# Minibinder mutations against a Diphyllobothriidae lipid-binding domain

The target is a lipocalin/cytosolic fatty-acid binding domain-containing protein from tapeworms of the family Diphyllobothriidae. Its binding site spans strands near both ends of the chain, a helical region and nearby loops.

Target sequence: MDKFIGTWKLENNENFVDYLNRLGAPALVSKFVNRQPVKVYIRQEGDEYIIESVTAAIKITTNFKLDETFEEPIMGESTAKNKSLIRLENGVLHYRQRGKKPREKKEQESNSTWSVDGDRLNVVS

Starting 87-residue minibinder: QEIKPIFEDFPVLDMDKETGTFFVLVEGEYYSVNVRTGEVRRVDENGKRKPEKDPSPKTSRKIYLATFWYILLKNPGFTFTFKKDLN

Structure prediction before any mutation:
Amino acid sequence: MDKFIGTWKLENNENFVDYLNRLGAPALVSKFVNRQPVKVYIRQEGDEYIIESVTAAIKITTNFKLDETFEEPIMGESTAKNKSLIRLENGVLHYRQRGKKPREKKEQESNSTWSVDGDRLNVVS
Amino acid sequence: QEIKPIFEDFPVLDMDKETGTFFVLVEGEYYSVNVRTGEVRRVDENGKRKPEKDPSPKTSRKIYLATFWYILLKNPGFTFTFKKDLN
């Protein structure tokens, strides 16, 4: 976890502008939003970790302990929450989110990895 | 310089990708956000319009932009590269 601790500034993302364009957002707005600063602050308080993602308009905070499930909101769902798990394996964080929206017949799972390579943090979903 | 956020805990409570309409909770108040037009309307917890409480144009733009950043940060389908910020 030590190599993840600190302050990180968003350098690149993939597919965000395309996603917004498919939702019907004006192309100029999508490009504007995509160019704005995003910072991520990762810190440790005892055995708890805090990831704070900060933009000009919102701040999102995730608190977790390694190898312990925790609840977080499902985007677009007010009546259910994800059961999430973060594990550290060979210096890589594995972030698993599982949840079931009431209108869907199956539980959904998404996985991402967080890795540090030099002065870069890569989040791959 | 640190980025100063406007809102904390800005959950997207419902989304209709077919219309581009998002139902959001911002500091205890419910809004309908149309990402295609940029229109932000005050609603009750059931989505019923409260036009007398519609936000100012400035507040509407903030809520509109905040909706996109919430999508960026909470939708699990994106790949990111961050650089260490030494300041």
């Amino acid at each position: 976890m030590d190599k993840f601790i600190g302050t990180w500034k968003l350098e690149n993302n993939e597919n965000f502008v395309d996603y917004l364009n498919r939702l019907g957002a004006p192309a100029l707005v999508s490009k504007f939003v995509n160019r704005q600063p995003v910072k991520v602050y990762i810190r440790q308080e005892g055995d708890e970790y805090i990831i704070e993602s900060v933009t000009a308009a919102i701040k999102i905070t995730t608190n977790f302990k390694l190898d312990e499930t925790f609840e977080e909101p499902i985007m677009g769902e007010s009546t259910a929450k994800n059961k999430s798990l973060i594990r550290l394996e060979n210096g890589v964080l594995h972030y698993r989110q599982r949840g079931k929206k009431p209108r869907e017949k199956k539980e959904q799972e998404s996985n991402s990895t967080w890795s540090v390579d030099g002065d870069r943090l890569n989040v791959v979903s | 310089q640190e980025i100063k956020p406007i809102f904390e805990d800005f959950p997207v409570l419902d989304m209709d990708k077919e219309t581009g309409t998002f139902f959001v909770l911002v500091e205890g108040e419910y809004y309908s956000v149309n990402v295609r037009t940029g229109e932000v309307r005050r609603v009750d917890e059931n989505g019923k319009r409260k036009p007398e409480k519609d936000p100012s144009p400035k507040t509407s733009r903030k809520i509109y932009l905040a909706t996109f950043w919430y999508i960026l940060l909470k939708n699990p389908g994106f790949t990111f590269t961050f650089k260490k910020d030494l300041n």

All structures and binding effects here are computed, not measured. Each candidate is compared with the parent sequence, meaning the best design so far. Target residues are labelled as such; all others belong to the binder.

## Phe7→His, Glu8→Leu, Trp69→Gln, Lys84→Ile

The binder bearing these mutations is predicted to engage the target more tightly than the starting design. Helix residue Gln69 gives up tryptophan's packing against target Val33 and Gln36 but hydrogen-bonds to target Thr55 and the Ala57 backbone, suggesting that this spot suits a polar group. His7 loses its backbone bonds, Leu8 only grazes the target, and Ile84 keeps its strand pairing. No mutation can be credited alone, and all four enter the parent sequence.

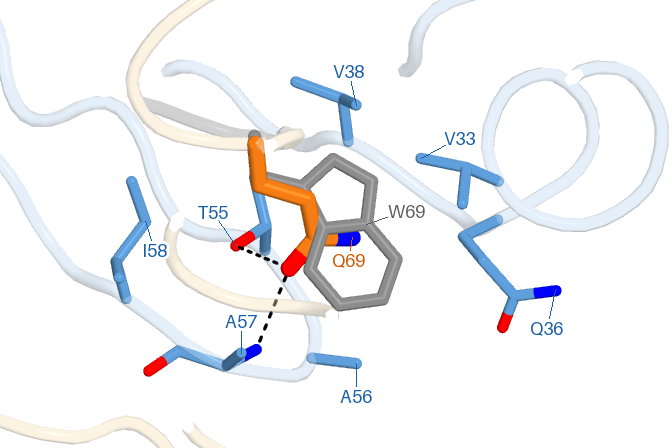
Trp69→Gln near target Val33, Thr55 and Ala57, with the old side chain gray, the new one orange and target residues blue. Only one of the repeated predictions is pictured each time, with dashes for its possible hydrogen bonds; the discussion ignores those that don't recur across predictions.

## Gln1→Ser, Pro11→Glu, Val35→Ile

This variant is predicted to bind far more tightly than the parent sequence. In a loop, the longer Ile35 rests against target Leu23, which valine only brushed. Ser1 makes no lasting contact and Glu11 hardly any, but His7 now settles against target Val54 and Ala57 and bonds to the Thr55 backbone. The gain may therefore be partly indirect. All three mutations carry forward.

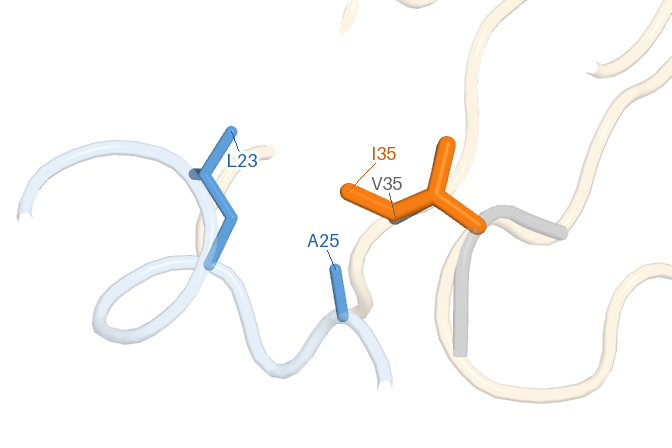
Val35→Ile beside target Leu23 and Ala25.

## Lys62→Glu, Phe78→His, Thr79→Ile

With these mutations, binding is expected to decrease relative to the parent sequence, which is retained. His78 loses phenylalanine's contact with target Tyr19, while Ile79 loses its backbone pairing with target Glu14. Both changes may loosen the start of the binder's last strand. Position 62 had little contact to lose.

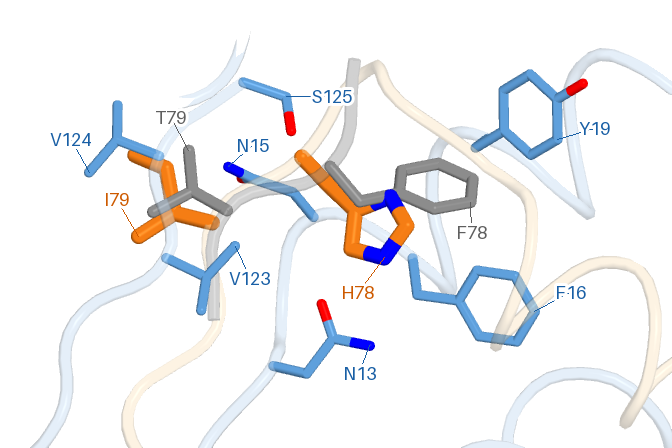
Phe78→His and Thr79→Ile near target Asn15, Phe16, Tyr19 and Val124.

## Pro5→Phe, Leu73→Trp, Asn75→Ser, Ile84→Phe

This candidate engages the target far less tightly than the parent sequence in the prediction, and is dropped. Trp73 reaches target Val40 and Trp114 but leaves Thr55 and Ile58, perhaps because it is too bulky for leucine's place in the helix interface. The shorter Ser75 loses a hydrogen bond to target Tyr19. Contacts at positions 5 and 84 are unchanged.

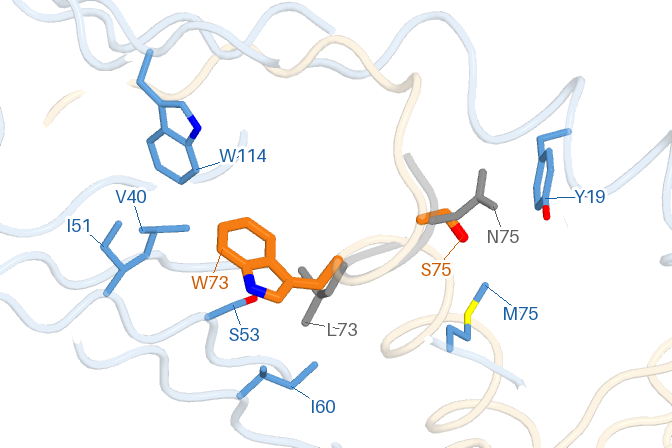
Leu73→Trp and Asn75→Ser with target Tyr19, Val40, Ile60 and Trp114.

## Met15→Ile, Arg36→Lys, Tyr70→His, Thr79→Val

This variant's predicted binding is about equal to that of the parent sequence, which stays. Ile15 preserves packing against target Met75 and Gly76. Val79, shaped like threonine, keeps the pairing with target Glu14. Lys36 loses a hydrogen bond to the target Leu23 backbone and His70 loses target Ile60, without evident net cost.

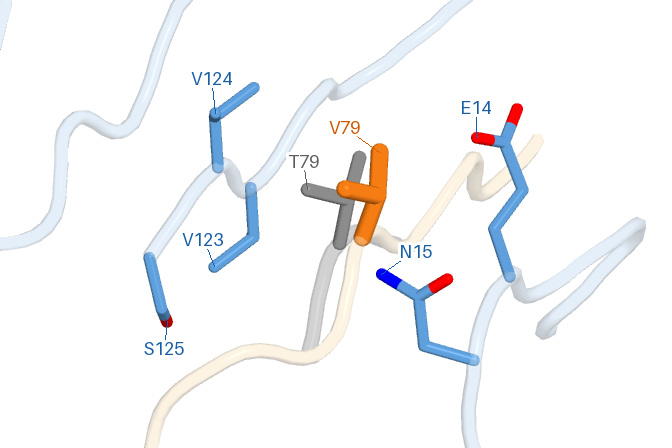
Thr79→Val beside target Glu14 and Val124.

## His7→Phe, Gln69→Glu, Phe80→His

Binding is expected to fall sharply with this set, so the parent sequence stands. Glu69 loses both of glutamine's hydrogen bonds, plausibly because a carboxylate cannot donate them. In the last strand, the more polar His80 loses side-chain contact with target Val123. Phe7 trades histidine's packing for backbone pairing with target Ala57.

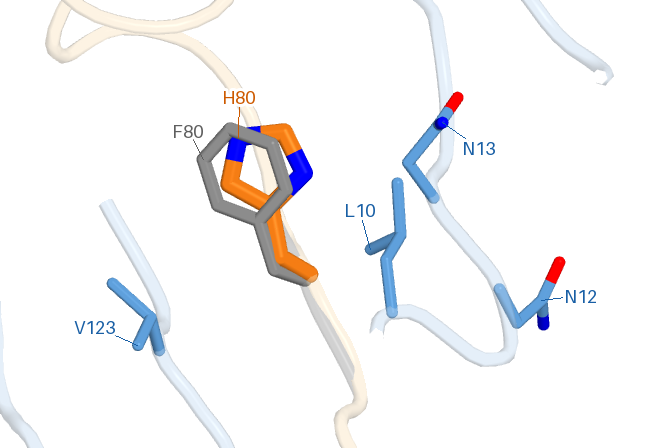
Phe80→His near target Leu10, Asn13 and Val123.

## Met15→Phe, Leu72→Asn, Phe82→Leu

The binder bearing these mutations is modelled as binding far less tightly than the parent sequence and is discarded. Leu82 no longer reaches target Val123, probably underfilling a hydrophobic pocket. Phe15 loses target Met75. Asn72 gains a hydrogen bond to target Asn13 but places a polar amide against target Phe16.

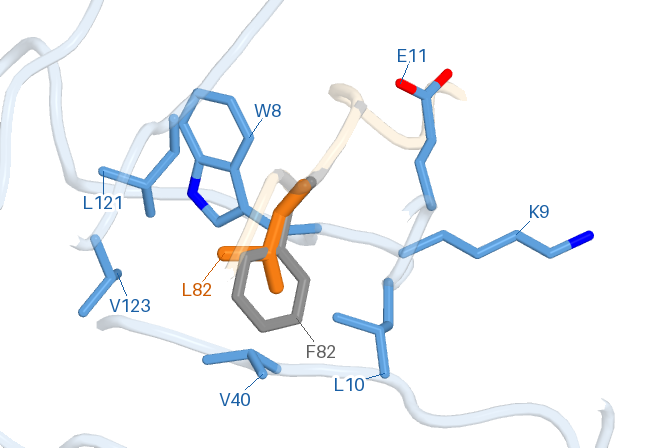
Phe82→Leu among target Trp8, Leu10, Val40, Leu121 and Val123.

## Ala66→Tyr, Lys83→Asn, Ile84→Tyr

This variant is predicted to bind far more weakly than the parent sequence and is not kept. Strand residue Asn83 exchanges a salt bridge to target Asp119 for hydrogen bonds to target Glu11 and Arg120, possibly a poor trade. Tyr84 keeps isoleucine's contacts. Tyr66 meets target Ala57, and its bulk may displace Leu65, which loses target Val33 and Ala57.

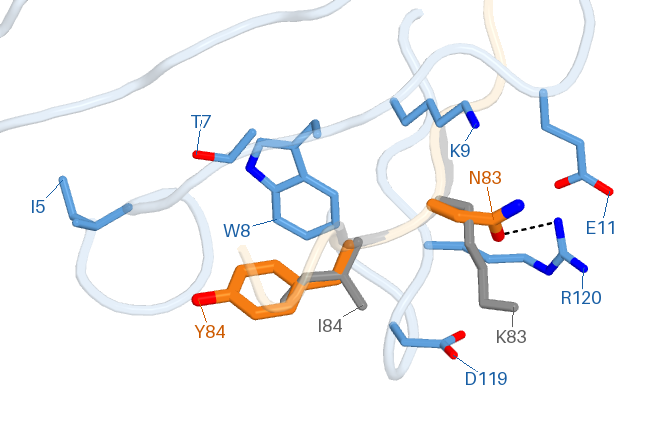
Lys83→Asn and Ile84→Tyr near target Trp8, Glu11, Asp119 and Arg120.

## Leu8→Phe, Met15→Gln, Phe78→Leu

With these changes, expected binding drops far below that of the parent sequence, which remains. Leu78, like histidine before it, misses target Tyr19, suggesting that phenylalanine's reach matters. Polar Gln15 only skims target Met75 and Gly76. Phe8 keeps the backbone pairing with target Ala57.

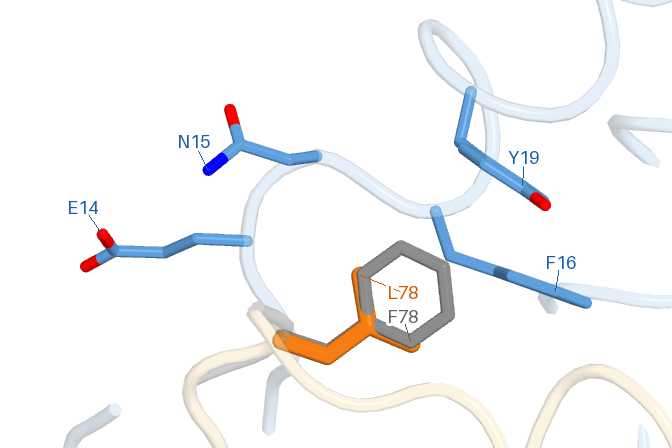
Phe78→Leu beside target Asn15, Phe16 and Tyr19.

## Met15→Tyr, Gln69→Ala, Thr79→His, Ile84→His

This candidate is predicted to engage the target far less tightly than the parent sequence and is set aside. Ala69 cannot form glutamine's hydrogen bonds, a likely cost. His79 keeps its backbone pairing with target Glu14 but no longer packs against it. Tyr15 and His84 retain their predecessors' contacts.

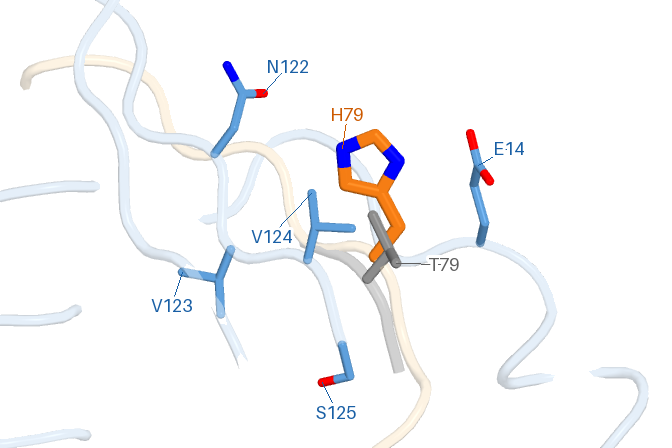
Thr79→His beside target Glu14 and Val124.

## Val12→Asn, Arg36→Val, Lys74→Tyr

This variant binds less tightly than the parent sequence in the model and is not adopted. Asn12 adds a hydrogen bond to target Gly76, and Tyr74 adds packing against target Pro73. However, Val36 loses its bond to target Leu23, and Leu13 unpairs from target Glu77. Asparagine's weaker preference for strands may explain the unpairing.

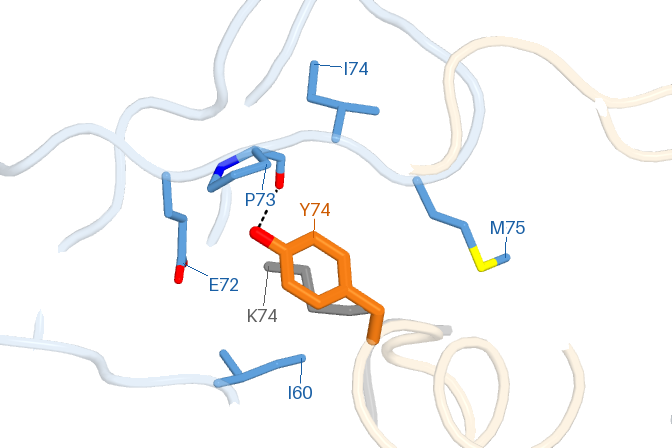
Lys74→Tyr near target Ile60, Pro73 and Met75.

## Leu13→Glu, Ala66→Glu, Phe80→Tyr

Binding is expected to decrease greatly with these mutations, leaving the parent sequence in place. Glu13 gains hydrogen bonds to target Ser78, Glu66 touches target Ala57, and Tyr80 keeps phenylalanine's partners. These contacts do not explain the decline, though burying a hydroxyl or a charge could be costly.

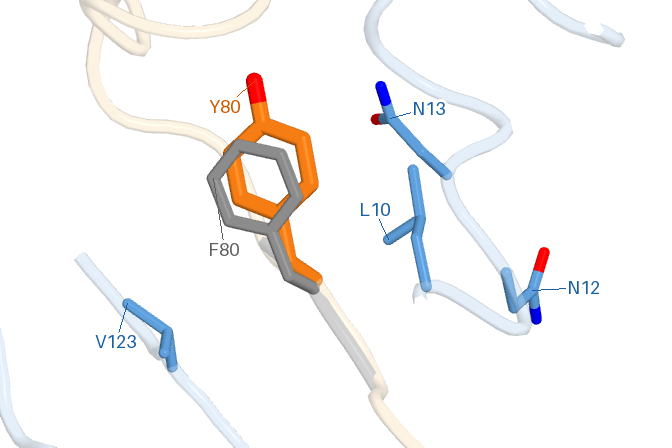
Phe80→Tyr near target Leu10, Asn13 and Val123.

## Tyr64→Met, Leu72→Ala, Lys74→Pro

This binder is predicted to fare far worse than the parent sequence and is dropped. It has no reliably modelled placement, so its contacts are unknown. The original helix residues meet target Val29, Phe16, Ile60 and Met75. Proline may disrupt the helix, and alanine removes hydrophobic bulk.

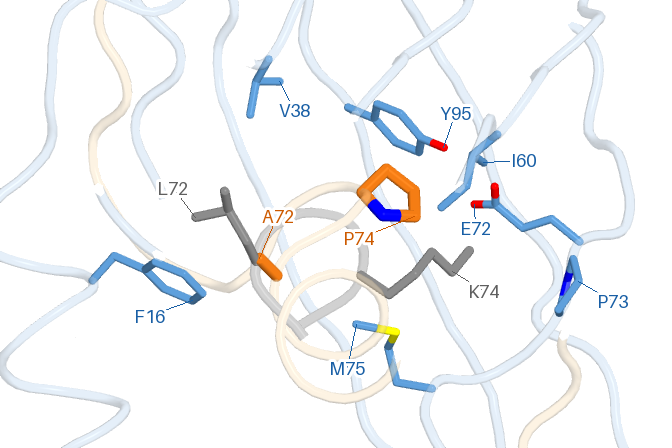
Lys74→Pro and Leu72→Ala with target Phe16, Ile60 and Met75.

## Lys74→Glu, Phe80→Trp, Lys83→Met, Asp85→Gln

This variant's predicted binding is far weaker than that of the parent sequence, which stays. Neutral Met83 and Gln85 remove salt bridges to target Asp119 and Lys39, although Gln85 still hydrogen-bonds to the latter. Trp80 loses packing against target Val123, suggesting a poor fit. Glu74 keeps lysine's contacts.

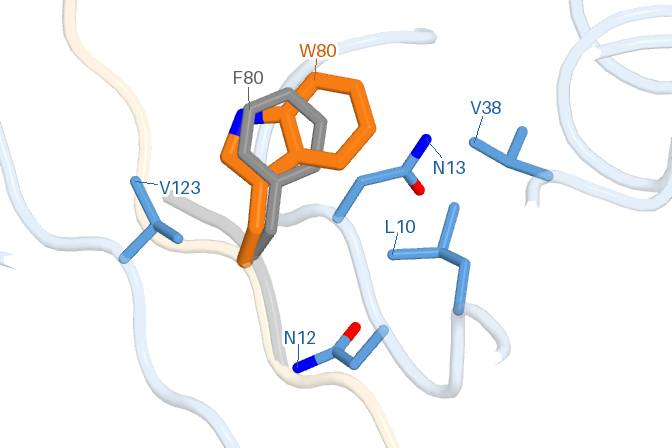
Phe80→Trp near target Leu10, Val38 and Val123.

## Glu11→Pro, Leu73→Phe, Gly77→Ser, Ile84→Val

With this set, binding is expected to fall well below that of the parent sequence, which is retained. Phe73 adds target Val38 to leucine's partners, though its ring may crowd the site. Ser77 and Val84 change little. As Pro11 returns, His7 loses much of its packing, hinting that position 11 influences that loop.

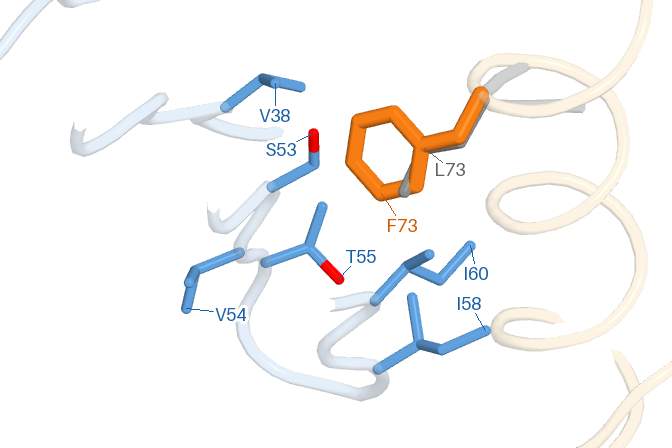
Leu73→Phe among target Val38, Ser53, Thr55, Ile58 and Ile60.

## Arg36→Val, Phe68→His, Phe82→Asn, Ile84→Tyr

This candidate is predicted to engage the target far less tightly than the parent sequence and is discarded. The binder shifts, with its last strand slipping by two residues. Tyr84 takes over Phe82's pocket and Asn82 pairs with target Val123, suggesting that the pocket prefers an aromatic ring. His68 loses target Ala25 and Val29, and Val36 again loses arginine's hydrogen bond.

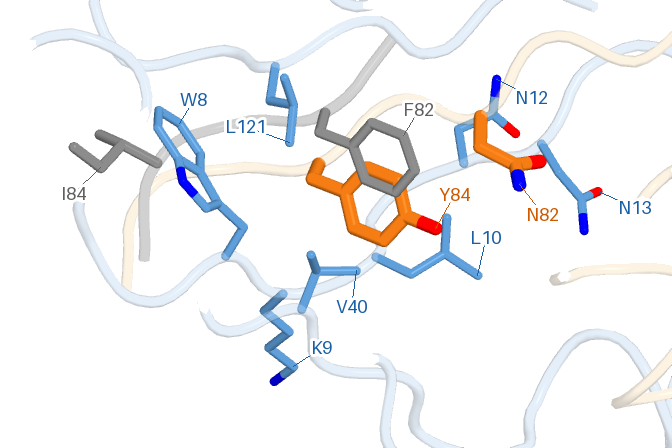
Phe82→Asn and Ile84→Tyr near target Trp8, Leu10, Val40 and Leu121, with the old binder overlaid on the new pose.

## The resulting design

The best design is the second candidate, carrying Gln1→Ser, Phe7→His, Glu8→Leu, Pro11→Glu, Val35→Ile, Trp69→Gln and Lys84→Ile. Its interface is confidently modelled, and its predicted binding is far stronger than the starting design's.

Final sequence: SEIKPIHLDFEVLDMDKETGTFFVLVEGEYYSVNIRTGEVRRVDENGKRKPEKDPSPKTSRKIYLATFQYILLKNPGFTFTFKIDLN

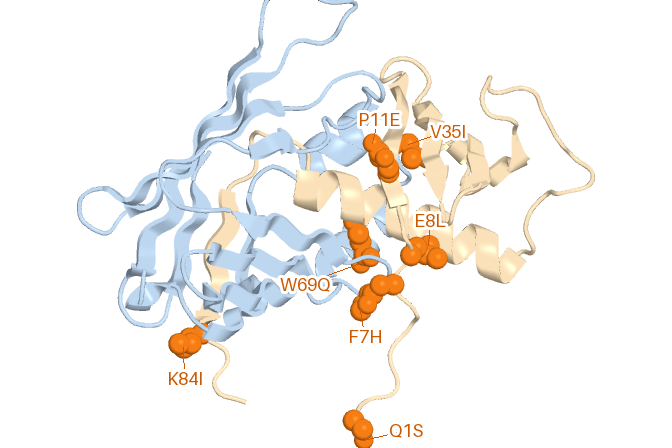
The final complex, with the target pale blue, the binder pale orange and side chains that differ from the start as orange spheres.

## What the predictions favor

Because mutations come in groups, these preferences are inferences. The predictions favor a binder strand at 79–85 paired with both terminal strands of the target. It carries a small branched residue at 79, phenylalanines at 80 and 82 against target Leu10 and Val123, and Lys83 and Asp85 opposite complementary charges. Just before it, Phe78 reaches target Tyr19.

The helix does best with hydrophobic Phe68, Leu72 and Leu73, and with a hydrogen-bond donor, glutamine, at 69. Elsewhere, Ile35 covers target Leu23, His7 lies along target residues 54–59, and methionine or isoleucine at 15 meets target Met75.

The models disfavor sets that replace these phenylalanines, enlarge Leu73, remove the salt bridges or put proline in the helix. Added contacts alone are no guarantee of tighter predicted binding.